The target is the energy transducer TonB from the Acinetobacter calcoaceticus/baumannii complex, a protein that helps power nutrient uptake across the outer membrane. The site is one face of a helix with the adjoining loops and strand, where an exposed tryptophan lies among charged and polar side chains.

Target sequence: MGPPLTIVEAEKYKQQYQKKIFKIWDVPPSSIGMSASVKVFLSDSGEIEQIIFLDKEDPKFKSSIEKAIWRASPFVLPSNPEVRKQVRKFNIKFVAK

The binder is a nanobody (VHH), which starts as: EVQLVESGGGQVETGGSLRLSCQASGSISSLHVLAWFRQRPGKEREFVATIFVEDDRITYGSSVKGRFTISRDNAKSTVYLQMNSLKPEDTAVYYCYALGDEDSSWGQGTQVTVSS

Modelled complex:
């Protein structure tokens, strides 16, 4: 059985959030070659509740990512409650190139 | 790194008011985001209020909108949270957050307890 339609729809929203964030991200020149895995938690209104870095990161690299995520907020949430619940937590890997 | 110190927490009865202050060690006018978060007993930390410094856009969590007001005084390097019409559900540790060019910072937290 394929994934439920709500999961497919939720992944579409998460991809849009990631795209919005990456468009805004100003990569510091000192960060070229660094990467970070980040979990983002959203409120029911699409505002930032939590940003979790899975590993310790260089402060400037970390703050550039935090700035991008904050400036991309608020994120538009879908109307379907099951899809909303799923998109309120999403993962992003940042790679400074 | 900007250091942040919260104050103004305490115990208050339902319906009461408190004003939280967050003193920054440096200028807040050069930062990007100033915010308040809270952690209620047994719950994860949650969004309360935000100021985007560049354009003064302000947002509130749905459970506090209309009752809480975030503000700042650049001359005093201080962020405030005015909390009115307090409910027992507002009992939490409240944290100040700031995001700058080089770093982000959290305060140590200040306890707010709302008794019935």
């Amino acid at each position: 059985m394929g994934p439920p339609l709500t999961i497919v729809e939720a992944e579409k929203y998460k991809q849009q959030y990631q795209k919005k964030i990456f468009k805004i991200w100003d990569v510091p020149p000192s960060s070229i070659g660094m990467s970070a895995s980040v979990k983002v938690f959203l409120s029911d209104s699409g505002e930032i509740e939590q940003i979790i870095f899975l590993d310790k990161e260089d402060p400037k690299f970390k703050s550039s990512i935090e700035k991008a995520i904050w400036r991309a907020s608020p994120f538009v949430l879908p109307s379907n409650p099951e899809v909303r619940k799923q998109v309120r937590k999403f993962n992003i890997k940042f790679v400074a190139k | 790194e900007v250091q942040l110190v919260e104050s103004g927490g305490g115990q208050v009865e339902t319906g009461g008011s408190l004003r939280l202050s967050c003193q920054a060690s440096g200028s807040i006018s050069s930062l990007h985001v100033l915010a308040w978060f809270r952690q209620r007993p047994g719950k994860e930390r949650e969004f309360v209020a935000t100021i985007f410094v560049e354009d003064d856009r302000i947002t509130y969590g749905s459970s506090v909108k209309g009752r809480f007001t975030i503000s700042r005084d650049n001359a005093k390097s201080t962020v405030y949270l005015q909390m009115n019409s307090l409910k027992p559900e507002d009992t939490a540790v409240y944290y100040c957050y700031a995001l700058g060019d080089e770093d982000s910072s959290w305060g140590q937290g200040t306890q707010v307890t709302v008794s019935s």

Numbering is sequential along each chain and follows no antibody scheme. All structures and outcomes here are computed, so each verdict rests on a predicted interface rather than an experiment. Each round makes one replacement in the current lead, meaning the best design so far.

## Round 1: Tyr97Trp

The binder's Tyr97, in CDR3, lies against target Trp70 and hydrogen bonds to it. Replacing it with tryptophan is predicted to weaken binding greatly. The variant has no reliable modelled placement, so its contacts are unknown. The larger ring plausibly cannot reproduce the fit of the tyrosine.

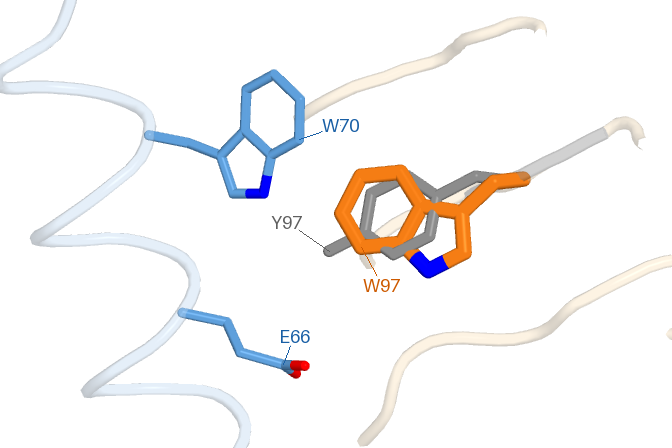
Tyr97Trp beside target Glu66 and Trp70, with the old side chain in gray, the new one in orange and target residues in blue. Dashes in these pictures mark polar contacts in a single prediction; only those that persist from model to model count as bonds in the text.

## Round 2: Tyr97Met

The same tyrosine, partner to target Trp70, now becomes a flexible methionine. The modelled interaction gets much weaker, and again no trustworthy complex emerges. Methionine has neither ring nor hydroxyl, which suggests that hydrophobic character alone is insufficient here.

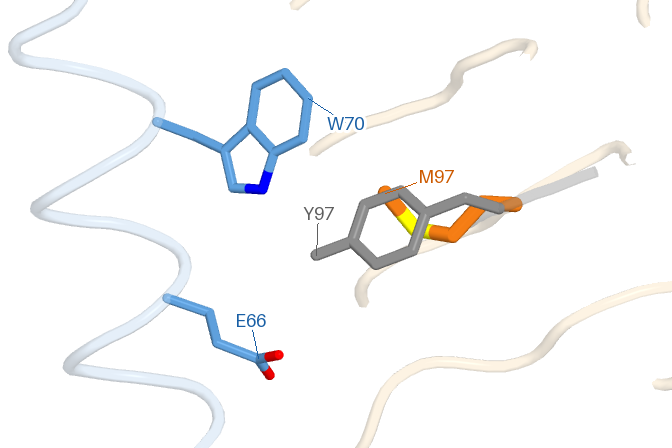
Tyr97Met, shown with target Glu66 and Trp70.

## Round 3: Leu99Phe

Leu99 in CDR3 rests on the target helix among Ser63, Glu66, Lys67 and Trp70. With phenylalanine there, predicted binding is sharply reduced. The binding geometry becomes uncertain, but a reasonable guess is that a rigid ring is too bulky for the space leucine occupies.

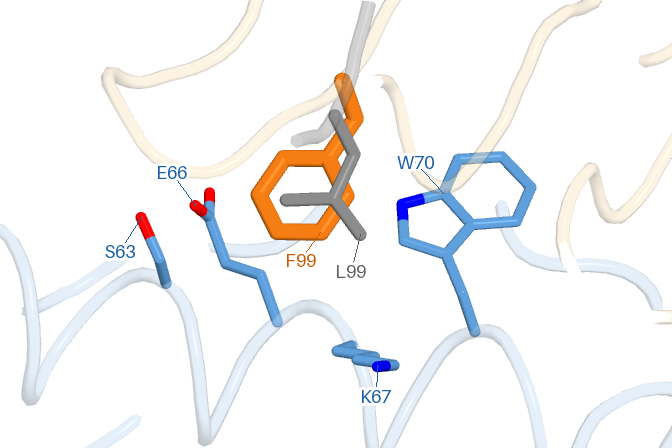
Leu99Phe among target Ser63, Glu66, Lys67 and Trp70.

## Round 4: Phe52Tyr

This replacement adds a hydroxyl to Phe52, a CDR2 residue that touches target Trp70. Predicted binding is essentially unchanged, and the edit is not kept. Tyr52 still meets Trp70 and gains a hydrogen bond to target Ser73, while binder Arg57 loses its bond to the Ser73 backbone. A backbone bond to target Ser63 also shifts from binder Asp101 to Asp103. These trades may simply cancel.

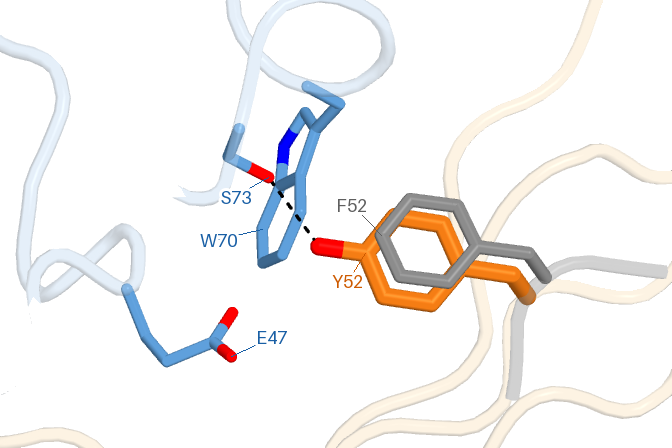
Phe52Tyr near target Glu47, Trp70 and Ser73.

## Round 5: His32Glu

His32 in CDR1 sits against target Lys67. The glutamate variant is predicted to bind more weakly. Yet Glu32 retains that contact and forms salt bridges with target Lys67 and Arg71, so the contacts do not explain the result. One possibility is that stripping water from the carboxylate costs more than the ion pairs return.

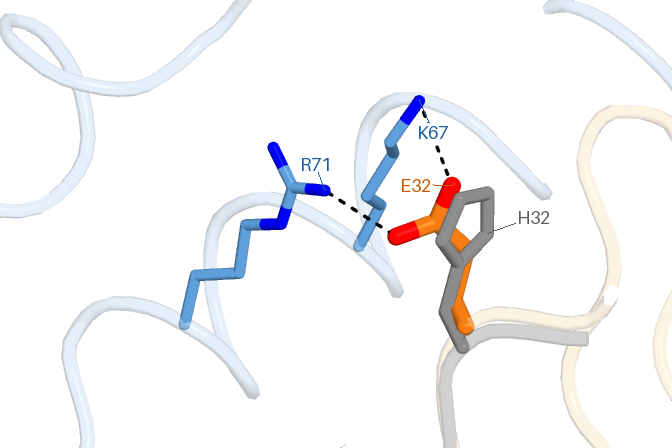
His32Glu with target Lys67 and Arg71.

## Round 6: Arg57Ser

Arg57 in CDR2 hydrogen bonds to the backbone of target Ser73. Shortening it to serine gives a design far inferior by the score, with no dependable bound arrangement. Serine probably cannot reach the backbone that the long arginine side chain engages.

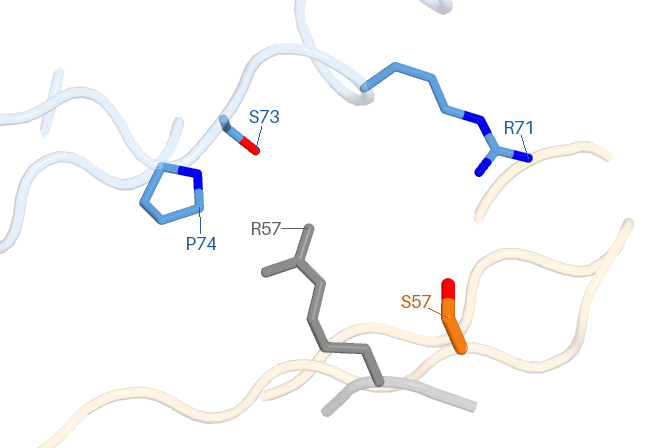
Arg57Ser alongside target Arg71, Ser73 and Pro74.

## Round 7: Tyr97Phe

Phenylalanine removes only the hydroxyl from binder Tyr97, which both touches and hydrogen bonds to target Trp70. This is predicted to weaken binding, though less severely than tryptophan or methionine. The ring still contacts Trp70, but the hydrogen bond is gone. Together, the three variants suggest that the ring supplies the fit and the hydroxyl adds a contribution of its own.

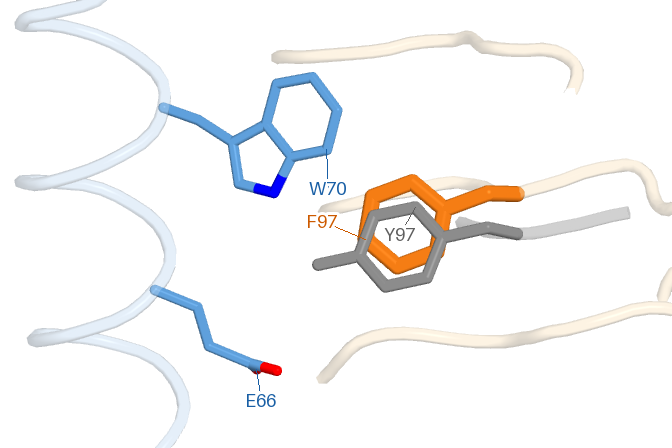
Tyr97Phe next to target Glu66 and Trp70.

## Round 8: Glu102Asp

Glu102 in CDR3 lies along target Lys60 and forms a salt bridge with it. With the shorter aspartate, the modelled interaction stays about the same, so the starting design remains the current lead. Asp102 keeps the salt bridge, and its backbone bonds to target Ser63. In this setting, either acid appears adequate.

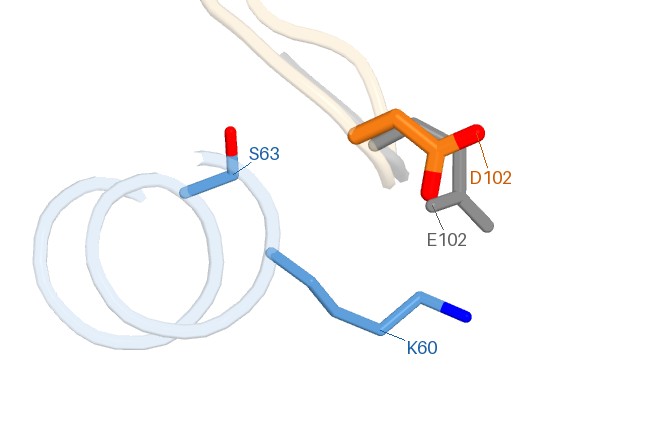
Glu102Asp with target Lys60 and Ser63.

## Round 9: Thr59His

Thr59 in CDR2 contacts Glu47 in a target loop. Histidine here is predicted to strengthen binding greatly, and this variant becomes the current lead. His59 hydrogen bonds to Glu47 and also reaches target Pro74.

Elsewhere, binder Phe47 now meets target Trp70, binder Glu54 gains a salt bridge to target Lys67, and binder Arg57 adds a bond to the backbone of target Arg71. The larger polar ring seems to fill spare room and help the surrounding interface settle.

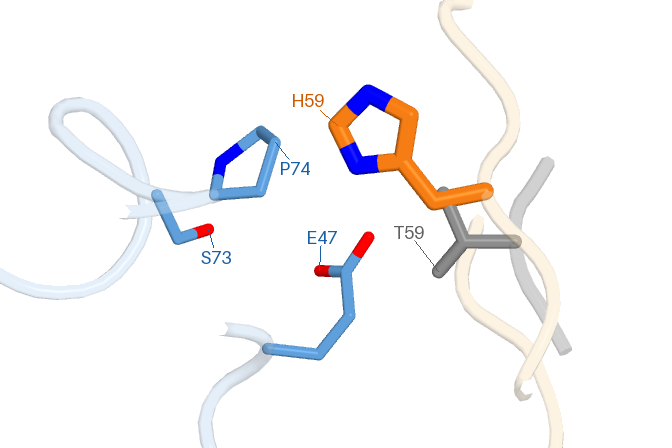
Thr59His beside target Glu47, Ser73 and Pro74.

## Round 10: Glu102Asp

In the current lead, binder Glu102 only grazes target Pro59, Lys60 and Ser63. When aspartate is tried on this background, predicted binding is reduced. Asp102 makes a salt bridge with Lys60, so the contacts offer no clear cause. The same replacement is neutral in round 8, a reminder that results need not transfer between backgrounds.

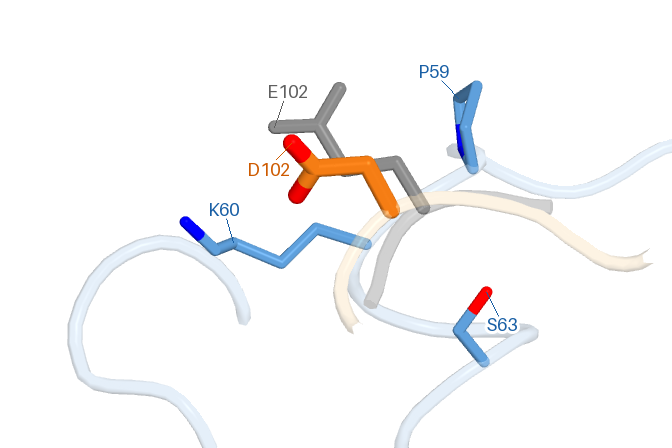
Glu102Asp near target Pro59, Lys60 and Ser63.

## Round 11: Arg57Tyr

Binder Arg57 now hydrogen bonds to the target backbone at Arg71 and Ser73. With tyrosine in its place, the design is predicted to bind much more weakly and cannot be positioned with confidence. Since both a small and a bulky replacement fare badly, the likely requirement is arginine's combination of reach, charge and hydrogen bond donors.

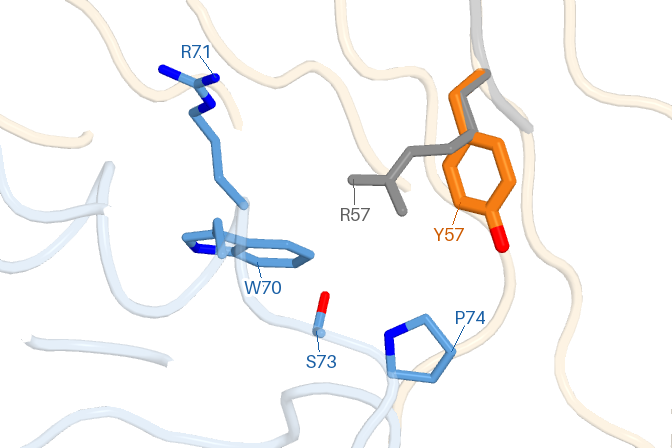
Arg57Tyr, laid onto the earlier design's pose, with target Trp70, Arg71, Ser73 and Pro74.

## Round 12: Glu102Gly

Glycine deletes the side chain of binder Glu102, which makes only light contact with target Pro59, Lys60 and Ser63. The modelled interaction gets far weaker. The Gly102 backbone bonds to Ser63, while binder Asp103 loses its own bond to that residue. Extra loop flexibility, or the loss of negative charge near Lys60, could be responsible.

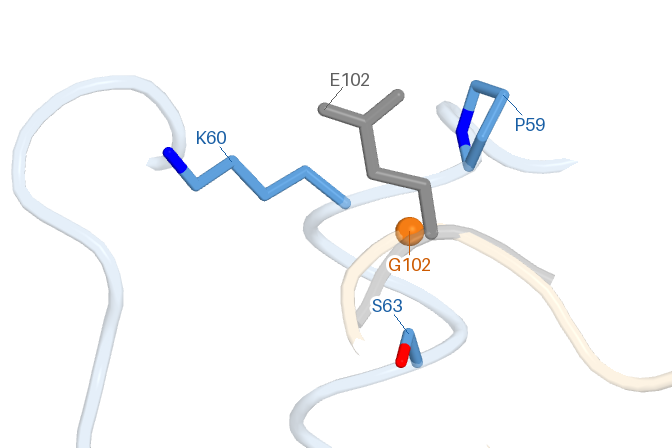
Glu102Gly, shown with target Pro59, Lys60 and Ser63.

## Round 13: Asp103Ser

Asp103 in CDR3 uses its backbone to hydrogen bond to target Ser63. With serine, predicted binding is improved, and the replacement joins His59 in the current lead. Ser103 makes the same backbone bond, so no new contact accounts for the gain. Removing a charge from the binder's acidic run of Asp101, Glu102 and Asp103 may ease repulsion within the loop.

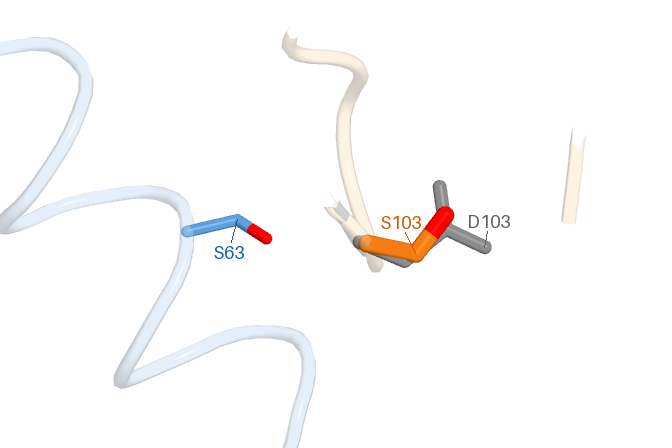
Asp103Ser next to target Ser63.

## Round 14: His59Phe

Binder His59 rests against target Glu47 and Pro74. Exchanging it for phenylalanine gives a design that is inferior by the score. Phe59 touches both residues, but binder Arg57 loses its bond to the backbone of target Arg71. A nonpolar ring is probably a poorer neighbour for the Glu47 carboxylate than one capable of hydrogen bonding.

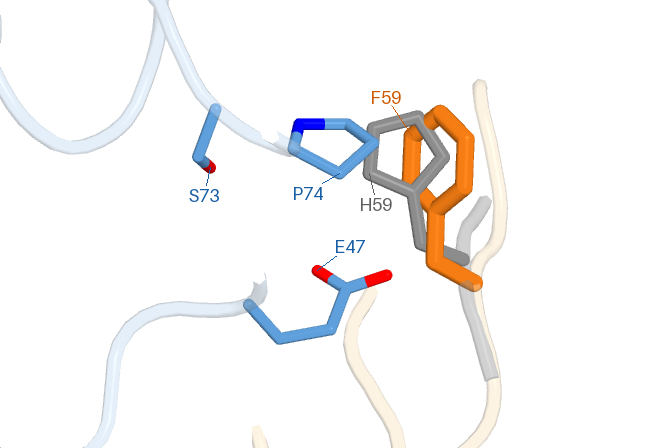
His59Phe with target Glu47, Ser73 and Pro74.

## Round 15: Leu99Lys

Lysine introduces a positive charge at binder Leu99, which currently contacts target Glu66 and Lys67. This is predicted to weaken binding greatly, and no credible pose remains. Although lysine could in principle pair with Glu66, it would also lie near Lys67. Taken with the phenylalanine result, this suggests a need for a compact, nonpolar side chain.

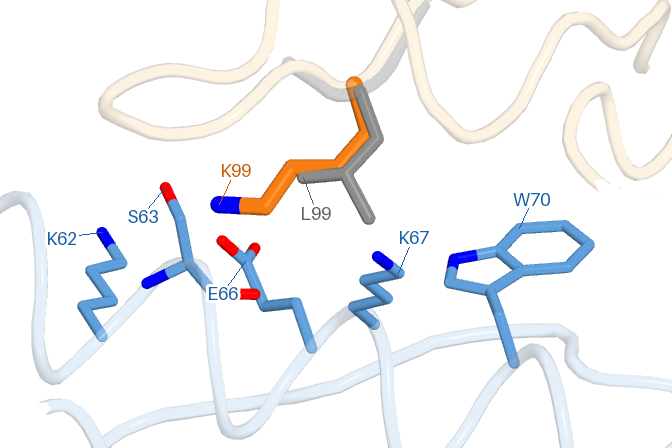
Leu99Lys, laid onto the earlier design's pose, with target Lys62, Ser63, Glu66, Lys67 and Trp70.

## Round 16: Phe52Tyr

Tyrosine is tried again at binder Phe52, which now touches target Arg71 as well as Trp70. This time predicted binding is sharply reduced. Tyr52 hydrogen bonds to target Ser73 and the Trp70 backbone, but binder Phe47 loses contact with Trp70 and binder Arg57 loses its bond to the Arg71 backbone. Both lost contacts arrived with His59, which may explain why a hydroxyl tolerated in round 4 is costly here.

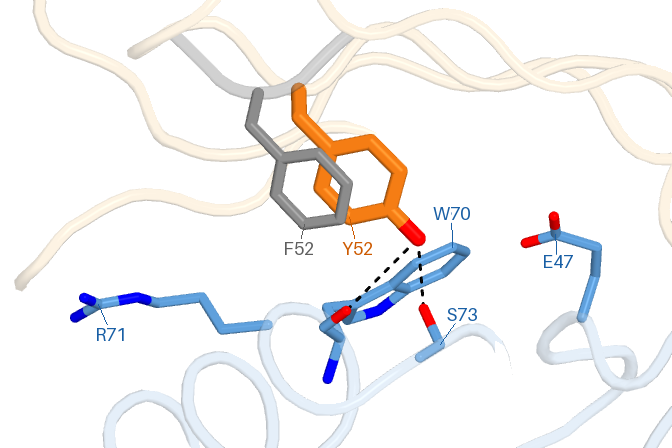
Phe52Tyr among target Glu47, Trp70, Arg71 and Ser73.

## Round 17: His59Thr

This replacement returns binder His59, in contact with target Glu47 and Pro74, to the original threonine. The modelled interaction gets weaker. Thr59 hardly reaches Glu47, binder Phe47 parts from target Trp70, and binder Phe52 and Arg57 lose their contacts with target Arg71. The reversal supports the idea that histidine helps organize the interface beyond its immediate neighbours.

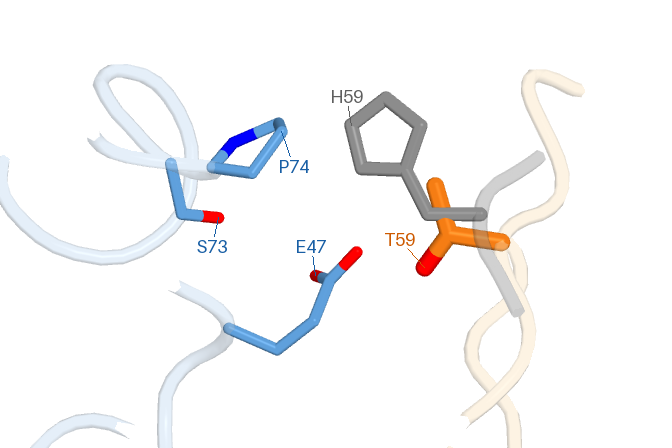
His59Thr beside target Glu47, Ser73 and Pro74.

## Round 18: Thr50Phe

Thr50 in CDR2 touches target Trp70. The phenylalanine variant is predicted to bind more tightly and becomes the current lead. Phe50 lies against Trp70, while binder Phe52 exchanges its Trp70 contact for one with target Lys67. Ser62 in the binder framework also gains a hydrogen bond to target Ser45. An aromatic ring likely covers the tryptophan better than a small threonine can.

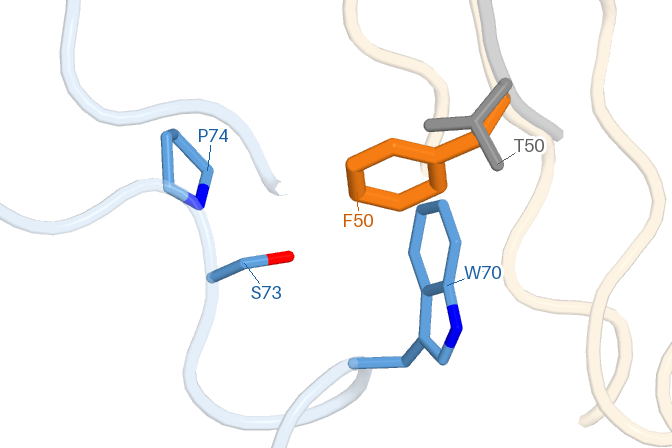
Thr50Phe with target Trp70, Ser73 and Pro74.

## The resulting design and its lessons

The best design carries Thr50Phe, Thr59His and Asp103Ser. It is predicted to bind far more tightly than the starting nanobody, and its interface is modelled with confidence.

Final sequence: EVQLVESGGGQVETGGSLRLSCQASGSISSLHVLAWFRQRPGKEREFVAFIFVEDDRIHYGSSVKGRFTISRDNAKSTVYLQMNSLKPEDTAVYYCYALGDESSSWGQGTQVTVSS

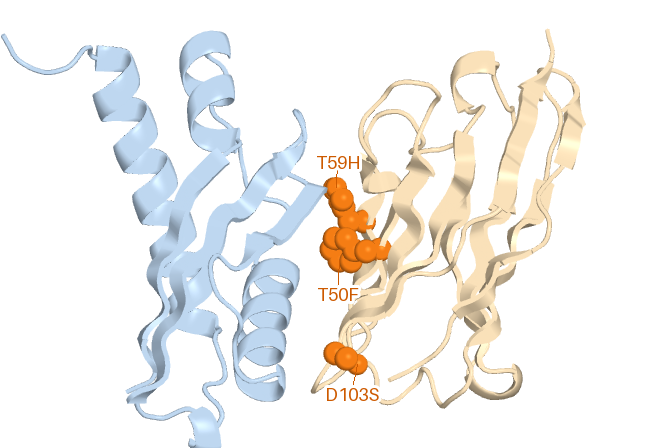
The whole final complex, with the target in pale blue, the binder in pale orange and side chains that differ from the start as orange spheres.

The predictions favor a binder that surrounds target Trp70 with aromatic and nonpolar side chains, here Val33, Phe37, Phe47, Phe50 and Tyr97. At binder position 97, both the tyrosine ring and its hydroxyl appear to matter. Against the target helix, they favor leucine at binder position 99 and phenylalanine at 52.

Around that core, the preferred binder residues are polar: Arg57 to reach the target backbone at Arg71 and Ser73, and His59 to fit against target Glu47 and Pro74. Binder Glu54 pairs with target Lys67 and Arg71, although no replacement tests its importance. In CDR3, glutamate at 102 and serine at 103 are favored near target Lys60 and Ser63.

The binder changes to avoid, by these predictions, are a bulky ring or a positive charge at 99, replacement of Tyr97 or Arg57, glycine at 102 and glutamate at 32. Once His59 is present, tyrosine at 52 and aspartate at 102 are also unfavorable. Several of these variants gain a salt bridge or hydrogen bond while predicted binding falls, so judge any new contact together with what happens across the rest of the interface.